# Editing a nanobody against a Bacillales DNA-binding protein

A tryptophan, the only one in the target sequence, sat in a binding site built from helices and loops. The target was a DNA-binding protein from Bacillales, possibly one domain of it, and the binder was a nanobody. Nothing here was measured: every structure and outcome was a prediction.

Target sequence: MQRTVITPPEAAEFLGIHKETVYIMCRTNRLPHFRVGKKIYFRVDSLNEWINKQINESVQPINEEEA

Starting nanobody: EVQLVESGGGLVQPGGSLRLSCTASGMTDDVLALGWYRQAPGNQRELAATIVGNGRTIYADSVKGRFTISRDKNTVYLQMNSLKPEDTAVYYCHLLRLDLGARTENYWGQGTQVTVSS

Computed backbone of the complex, before any changes:
């Protein structure tokens, strides 16, 4: 069974972080999400893409202070 | 303060095995990823293997089937089998976590040298 849309508690479990952190990230627009009324939802494929982006971006910024 | 302490590097013949370990101190519960990157002379640092917060593993294509990553609390291990000369690199422990403002932070170890010499 495919789960394509999940809730904030489910997103917290999917990412391995606290639920409170998920809400903060949505409030500050740092985690891809969407709203239906006041309720927050997540697409699983968007969360996967977000994780991959974080892992790829980790490679680049550290060395720039050398110059 | 977060500190990452790596160990387990060394010199090994092709086909050999090494096991790297990294202990992260000062960590909180909000870890997005903990794993290993590597940098060979003259190359950019690249992902070797990492475990994301929910336990899912991600490997570079060049190491799939030969390297196995595992995590026990604040310690991550990289079992490297069937080593090749092209695996020669400095291996860096990497922590990706979220701070109190839910901003991503990257932490790196000092690196441990792995040399595969024919």
């Amino acid at each position: 069974m495919q789960r394509t849309v999940i809730t904030p508690p489910e997103a917290a479990e999917f990412l391995g972080i606290h639920k409170e952190t998920v809400y903060i990230m949505c409030r500050t627009n740092r985690l891809p999400h969407f709203r239906v009324g006041k309720k927050i939802y997540f697409r699983v494929d968007s969360l996967n893409e977000w994780i991959n982006k974080q892992i790829n971006e980790s490679v680049q910024p550290i060395n720039e202070e050398e110059a | 303060e977060v500190q990452l302490v790596e160990s387990g590097g060394g010199l090994v013949q092709p086909g050999g095995s090494l096991r790297l370990s990294c202990t992260a101190s000062g960590m909180t519960d909000d870890v997005l990823a903990l794993g290993w990157y590597r940098q060979a002379p003259g190359n950019q640092r690249e992902l070797a293997a990492t475990i994301v917060g929910n336990g899912r593993t991600i490997y570079a294509d060049s190491v799939k089937g030969r390297f196995t990553i595992s995590r026990d609390k604040n310690t991550v291990y990289l079992q490297m089998n069937s080593l090749k000369p092209e695996d020669t690199a400095v291996y860096y422990c990497h922590l990706l976590r979220l701070d109190l403002g839910a901003r991503t932070e990257n932490y790196w170890g000092q690196g441990t040298q792995v040399t595969v010499s024919s």

Residues were numbered sequentially along each chain, without an antibody scheme. Each mutant was made from and compared with the current lead, initially the starting nanobody.

## 1. Mutant D30H/G53Q/N54Y

In the binder's CDR1 loop, Asp30 hydrogen-bonded to target His18 and Thr21. In CDR2, Gly53 grazed target Leu15 and Gly16, and Asn54 bonded to target Phe14's backbone. These edits sharply lowered predicted affinity. No reliable pose emerged, perhaps because bulky rings displaced two hydrogen-bonding groups.

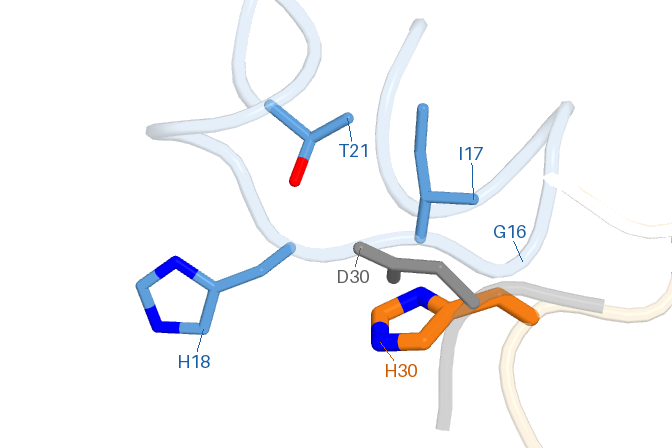
D30H beside target His18 and Thr21, with the old side chain gray, the new one orange and target residues blue. The close-ups each come from a single predicted structure, whose polar contacts are dashed; the text goes by what most predictions agree on, which may be fewer bonds.

## 2. Mutant L32R/T50D/N54D

Binder Leu32, Thr50 and Asn54 rested against target Trp50, Ile55 and Phe14, respectively. The predicted effect on binding was a large reduction. The nanobody could not be placed reliably, plausibly because three new charges faced hydrophobic residues.

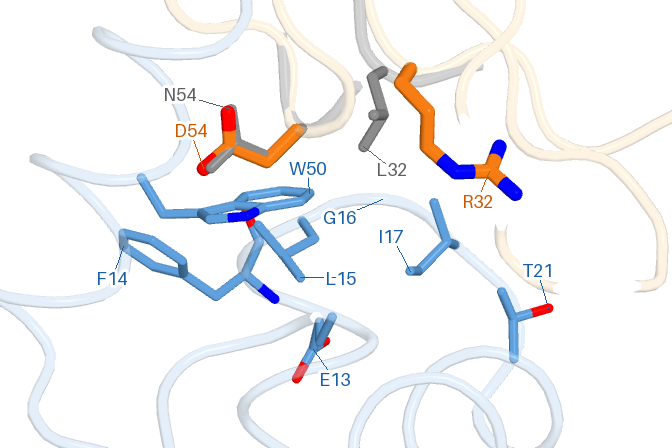
N54D and L32R, laid onto the earlier pose, near target Phe14 and Trp50.

## 3. Mutant D30N/G53A/A102L/T104P

Binder Asp30 and Gly53 changed alongside two CDR3 residues: Ala102, which contacted target Ile24 and Met25, and Thr104, which skimmed target Gln54. The mutant was a worse predicted binder than the current lead. Asn30 kept only the hydrogen bond to target His18's backbone, and Leu102 lost alanine's packing. Either loss may have mattered.

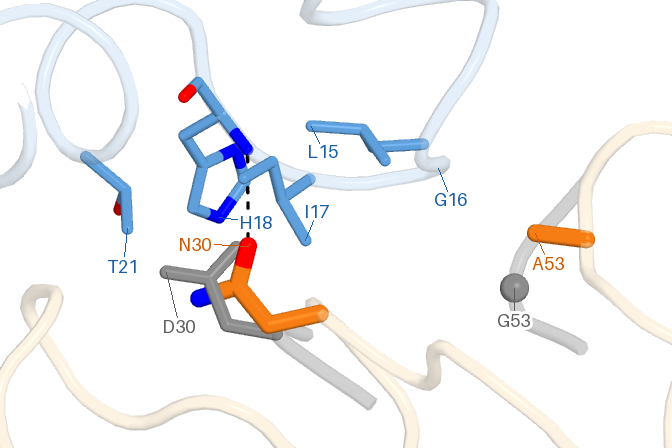
D30N and G53A near target Leu15, His18 and Thr21.

## 4. Mutant D30Y/G53N/R103G

Binder Asp30 and Gly53 changed again, now with Arg103, which leaned on target Arg30. The computed verdict was greatly reduced binding. No dependable pose remained, and tyrosine may have been too large for aspartate's place.

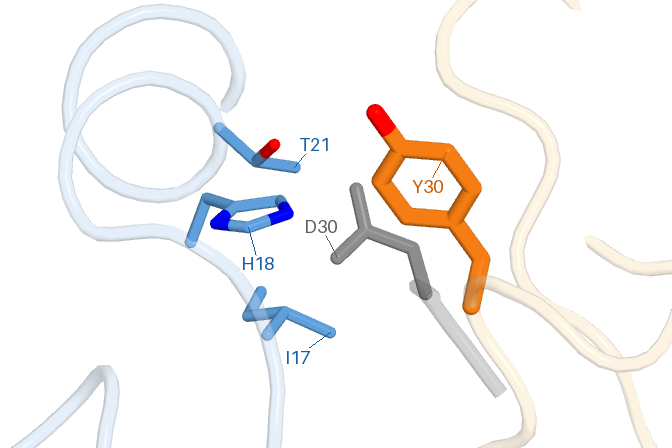
D30Y beside target Ile17, His18 and Thr21.

## 5. Mutant D30G/T104P

These edits removed binder Asp30's hydrogen-bonding side chain and replaced Thr104, near target Gln54. This binder was a weaker predicted hit than the current lead. Gly30 made no lasting contact, a likely cost, although proline could also have constrained CDR3.

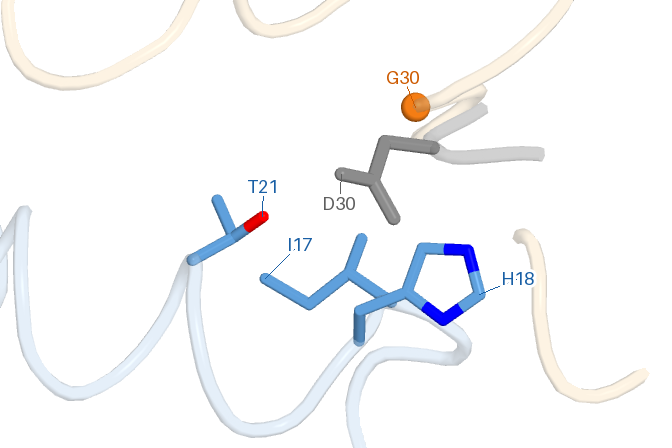
D30G beside target Ile17, His18 and Thr21.

## 6. Mutant A33L/V52I

Binder Ala33 had no stable contact, while Val52 brushed target Ile51 and Ile55. The pair raised predicted affinity, and this mutant became the current lead. Leu33 reached target Gln54 and Ile55, Ile52 packed against target Leu15 and Ile51, and binder Gly53 gained a backbone hydrogen bond to that leucine. The larger aliphatic side chains probably filled spare room.

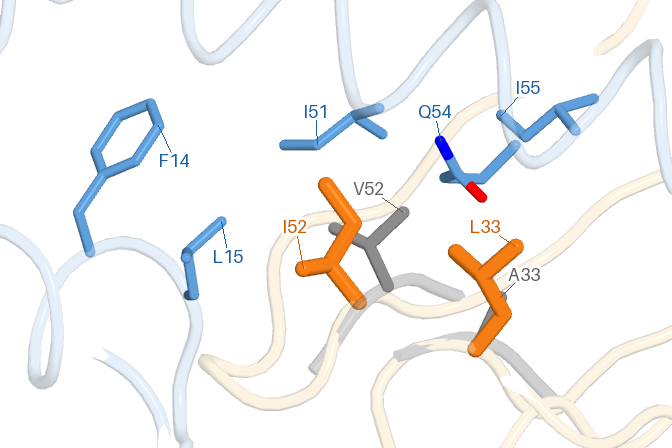
V52I and A33L with target Leu15, Ile51, Gln54 and Ile55.

## 7. Mutant G101R/R103L

Binder Gly101 bonded through its backbone to target Arg30, and binder Arg103 held a like charge nearby. The modelled effect on binding was roughly neutral, so neither edit was kept. Both positions still contacted target Arg30. Relief of repulsion may have been offset by contacts lost at target Leu15.

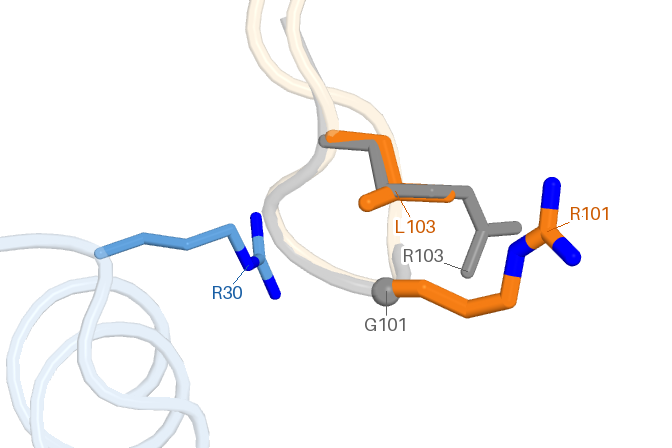
G101R and R103L beside target Arg30.

## 8. Mutant D30Q/G53W/N54S/G101R

Binder Asp30 hydrogen-bonded to target His18 and Thr21, while Gly53, Asn54 and Gly101 bonded to target Leu15, Phe14 and Arg30, respectively. The mutant was a better predicted binder and became the current lead. Gln30, Ser54 and Arg101 preserved their predecessors' bonds, whereas Trp53 traded its bond for packing against target Gly16. Adding surface while retaining most bonds may have helped, but no edit could be credited alone.

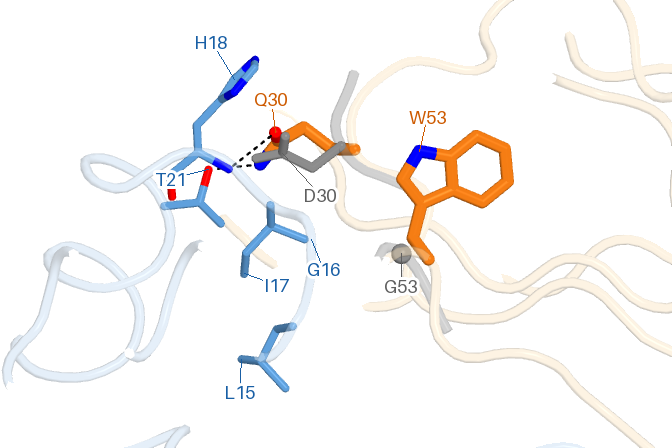
D30Q and G53W near target Gly16, His18 and Thr21.

## 9. Mutant I52V/S54N

Two binder residues reverted: Ile52, touching target Leu15 and Ile51, and Ser54, bonded to and packed against target Phe14. The predicted verdict was much reduced binding. Val52 no longer reached target Leu15, and Asn54 kept the bond without the packing, suggesting a looser fit on this hydrophobic patch.

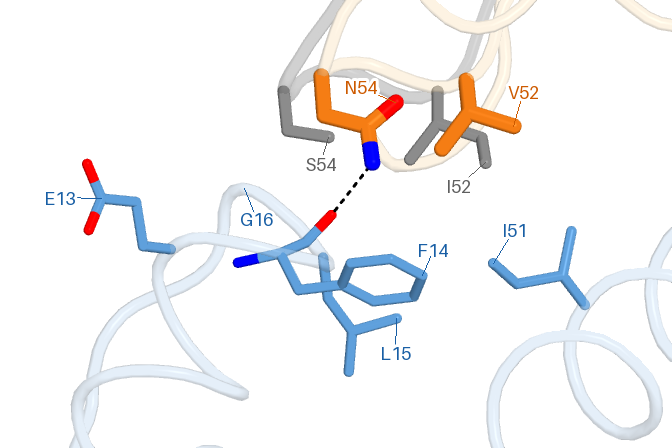
S54N and I52V with target Phe14, Leu15 and Ile51.

## 10. Mutant L100Y/E105V/N106L

In CDR3, Leu100 grazed target Ile24, Glu105 had no steady partner, and Asn106 hydrogen-bonded to target Ser58. This binder was a stronger predicted hit and became the current lead. Leu106 gave up the bond but stayed against the serine, while Tyr100 and Val105 added no contacts. Binder Tyr37 and Leu96 gained packing on target Ser58 and Gln54, so closer seating may have outweighed the lost bond.

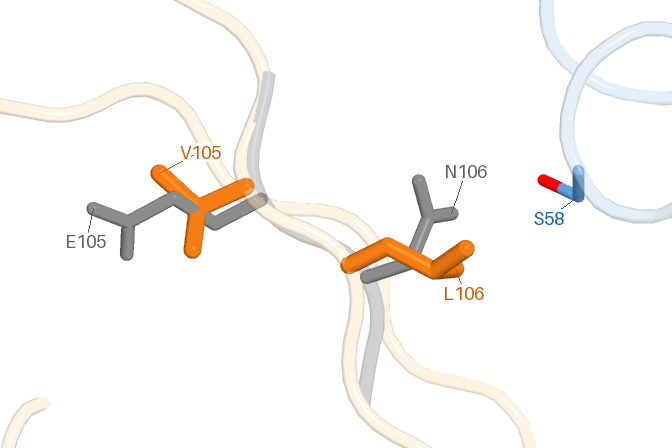
N106L and E105V with target Ser58.

## 11. Mutant V31K/L32F/T50P/I52T

Binder Val31 skimmed target Gly16 and Ile17, while Leu32, Thr50 and Ile52 together covered target Leu15, Trp50, Ile51 and Ile55. The edits steeply lowered computed affinity. No credible pose was found. Proline may have distorted its strand, or the other changes may have spoiled hydrophobic packing.

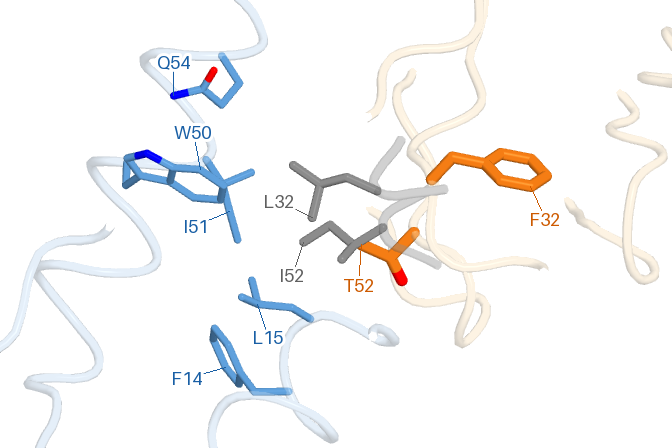
I52T and L32F, laid onto the earlier pose, near target Leu15, Trp50 and Ile51.

## 12. Mutant L33Y/S54A/L106Y

Binder Leu33 now only brushed target Ile51, Gln54 and Ile55; Ser54 bonded to target Phe14; and Leu106 met target Ser58. The expected effect on binding was a large reduction. Tyr33 added hydrogen bonds to target Gln54 and Ser58, but Ala54 lost serine's bond, and binder Ile52, Trp53 and Leu96 lost packing. The losses apparently dominated.

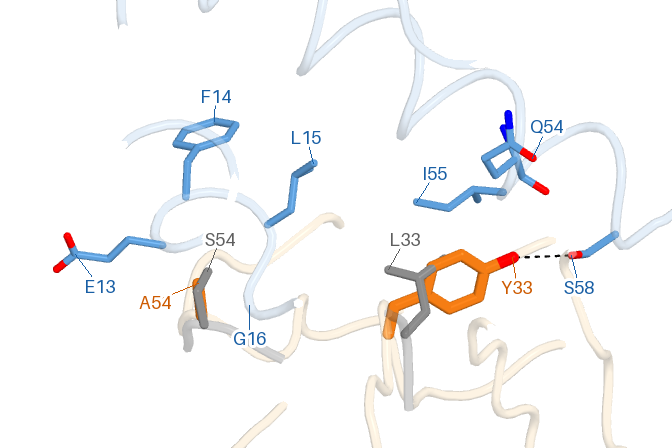
L33Y and S54A with target Phe14, Gln54 and Ser58.

## 13. Mutant Q30F/S54F

Binder Gln30 hydrogen-bonded to target His18 and Thr21, and Ser54 to target Phe14. The mutant was predicted to bind far worse than the current lead. It had no trustworthy pose, plausibly because phenylalanine side chains cannot supply those bonds.

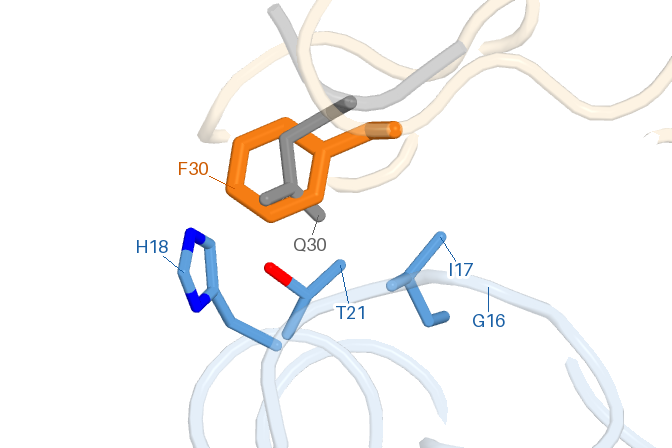
Q30F beside target His18 and Thr21.

## 14. Mutant L33F/S54R/Y100R

Binder Leu33 lightly touched the target helix around Ile55, Ser54 held target Phe14's backbone, and Tyr100 grazed target Ile24. The modelled verdict was greatly reduced binding. Phe33 packed against that helix and Arg54 formed a salt bridge with target Glu13, but the backbone bond vanished. As with Tyr33, binder Ile52 left target Leu15, so a ring at 33 may have unseated its neighbours.

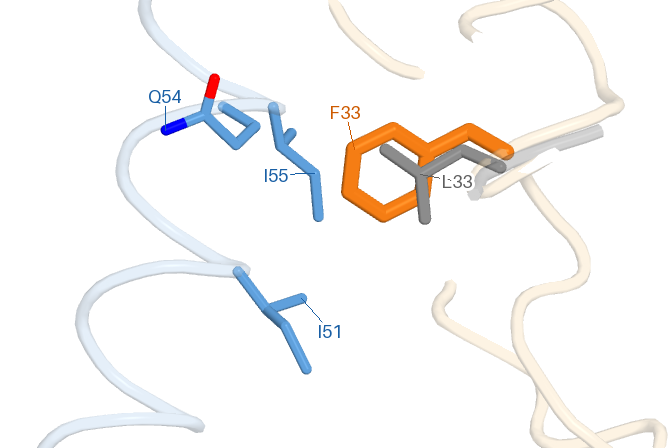
L33F with target Ile51, Gln54 and Ile55.

## 15. Mutant Q30T/W53Q/Y100L

Binder Gln30 bonded to target His18 and Thr21, Trp53 covered target Gly16, and Tyr100 brushed target Ile24. This binder was a much weaker predicted hit. Gln53 and Leu100 kept similar contacts, but Thr30 merely rested on target Ile17. Its missing hydrogen bonds probably contributed.

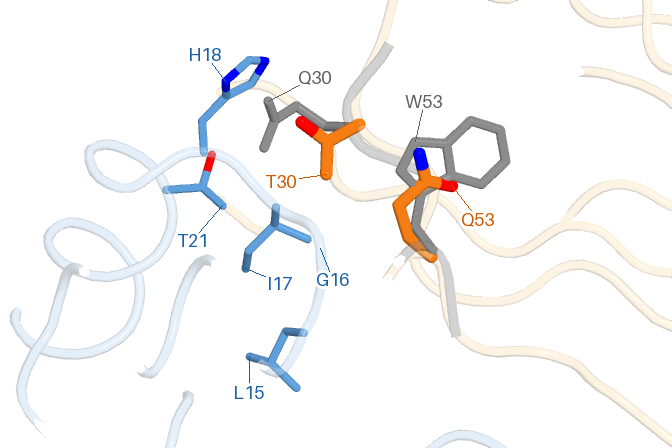
Q30T and W53Q near target Gly16, Ile17 and His18.

## 16. Mutant R56S/I58K

In CDR2, Arg56 lay against target Phe14 and bonded to target Asn48, while Ile58 contacted target Ile55. The edits lowered predicted affinity drastically. Ser56 lost both partners, Lys58 made only glancing contacts, and the pose shifted, suggesting that the original pair braced CDR2.

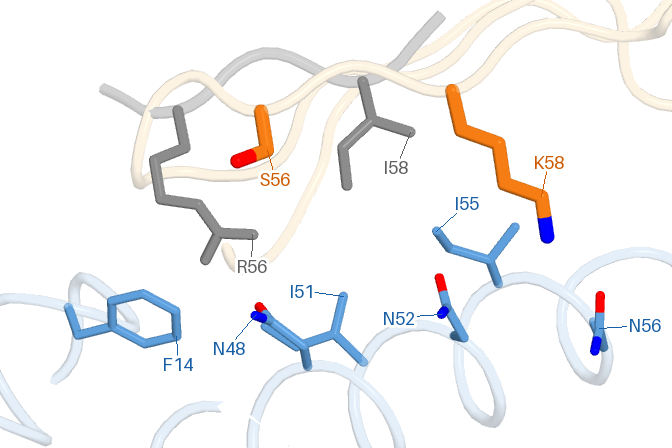
I58K and R56S with target Phe14, Asn48 and Ile55.

## 17. Mutant A102E/R103K

Binder Ala102 touched target Ile24 and bonded through its backbone to target Arg30, which lay near binder Arg103. The computed effect on binding was a large reduction. Glu102 gained packing and a salt bridge to target Arg30, which Lys103 scarcely reached. These local contacts did not explain the result, though binder Tyr37, Thr50 and Ile52 lost packing elsewhere.

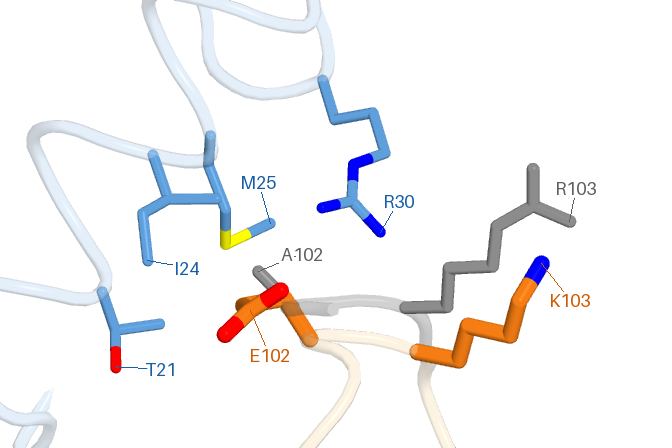
A102E and R103K with target Ile24, Met25 and Arg30.

## What the target wanted from a binder

Mutant 10 was the best design, predicted to bind far better than the start, with a confidently modelled interface. It carried D30Q/A33L/V52I/G53W/N54S/L100Y/G101R/E105V/N106L.

Final nanobody: EVQLVESGGGLVQPGGSLRLSCTASGMTDQVLLLGWYRQAPGNQRELAATIIWSGRTIYADSVKGRFTISRDKNTVYLQMNSLKPEDTAVYYCHLLRLDYRARTVLYWGQGTQVTVSS

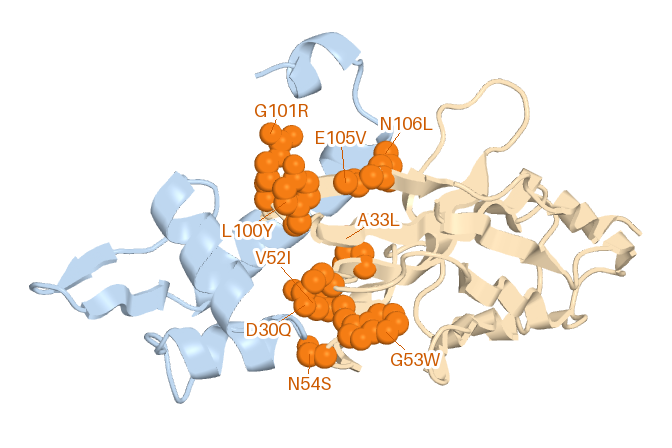
The final complex, with the target pale blue, the binder pale orange and side chains that differ from the start as orange spheres.

Because edits always came in groups, preferences at single positions remained inferences. The predictions favored aliphatic packing, with binder Leu32, Ile52 and Ile58 covering target Leu15, Trp50, Ile51 and Ile55. Nearby, binder Leu106 and framework Tyr37 and Trp108 met target Ser58, and binder Trp53 lay over target Gly16.

They also favored well-placed hydrogen bonds: glutamine or aspartate at binder position 30 for target His18 and Thr21, a small polar serine at 54 for target Phe14's backbone, and a long arginine at 56 for target Asn48.

They disfavored mutants with aromatic rings at binder positions 30, 33 or 54, or with new charges facing the hydrophobic patch. Even an added salt bridge did not improve predicted binding when established packing was lost alongside it.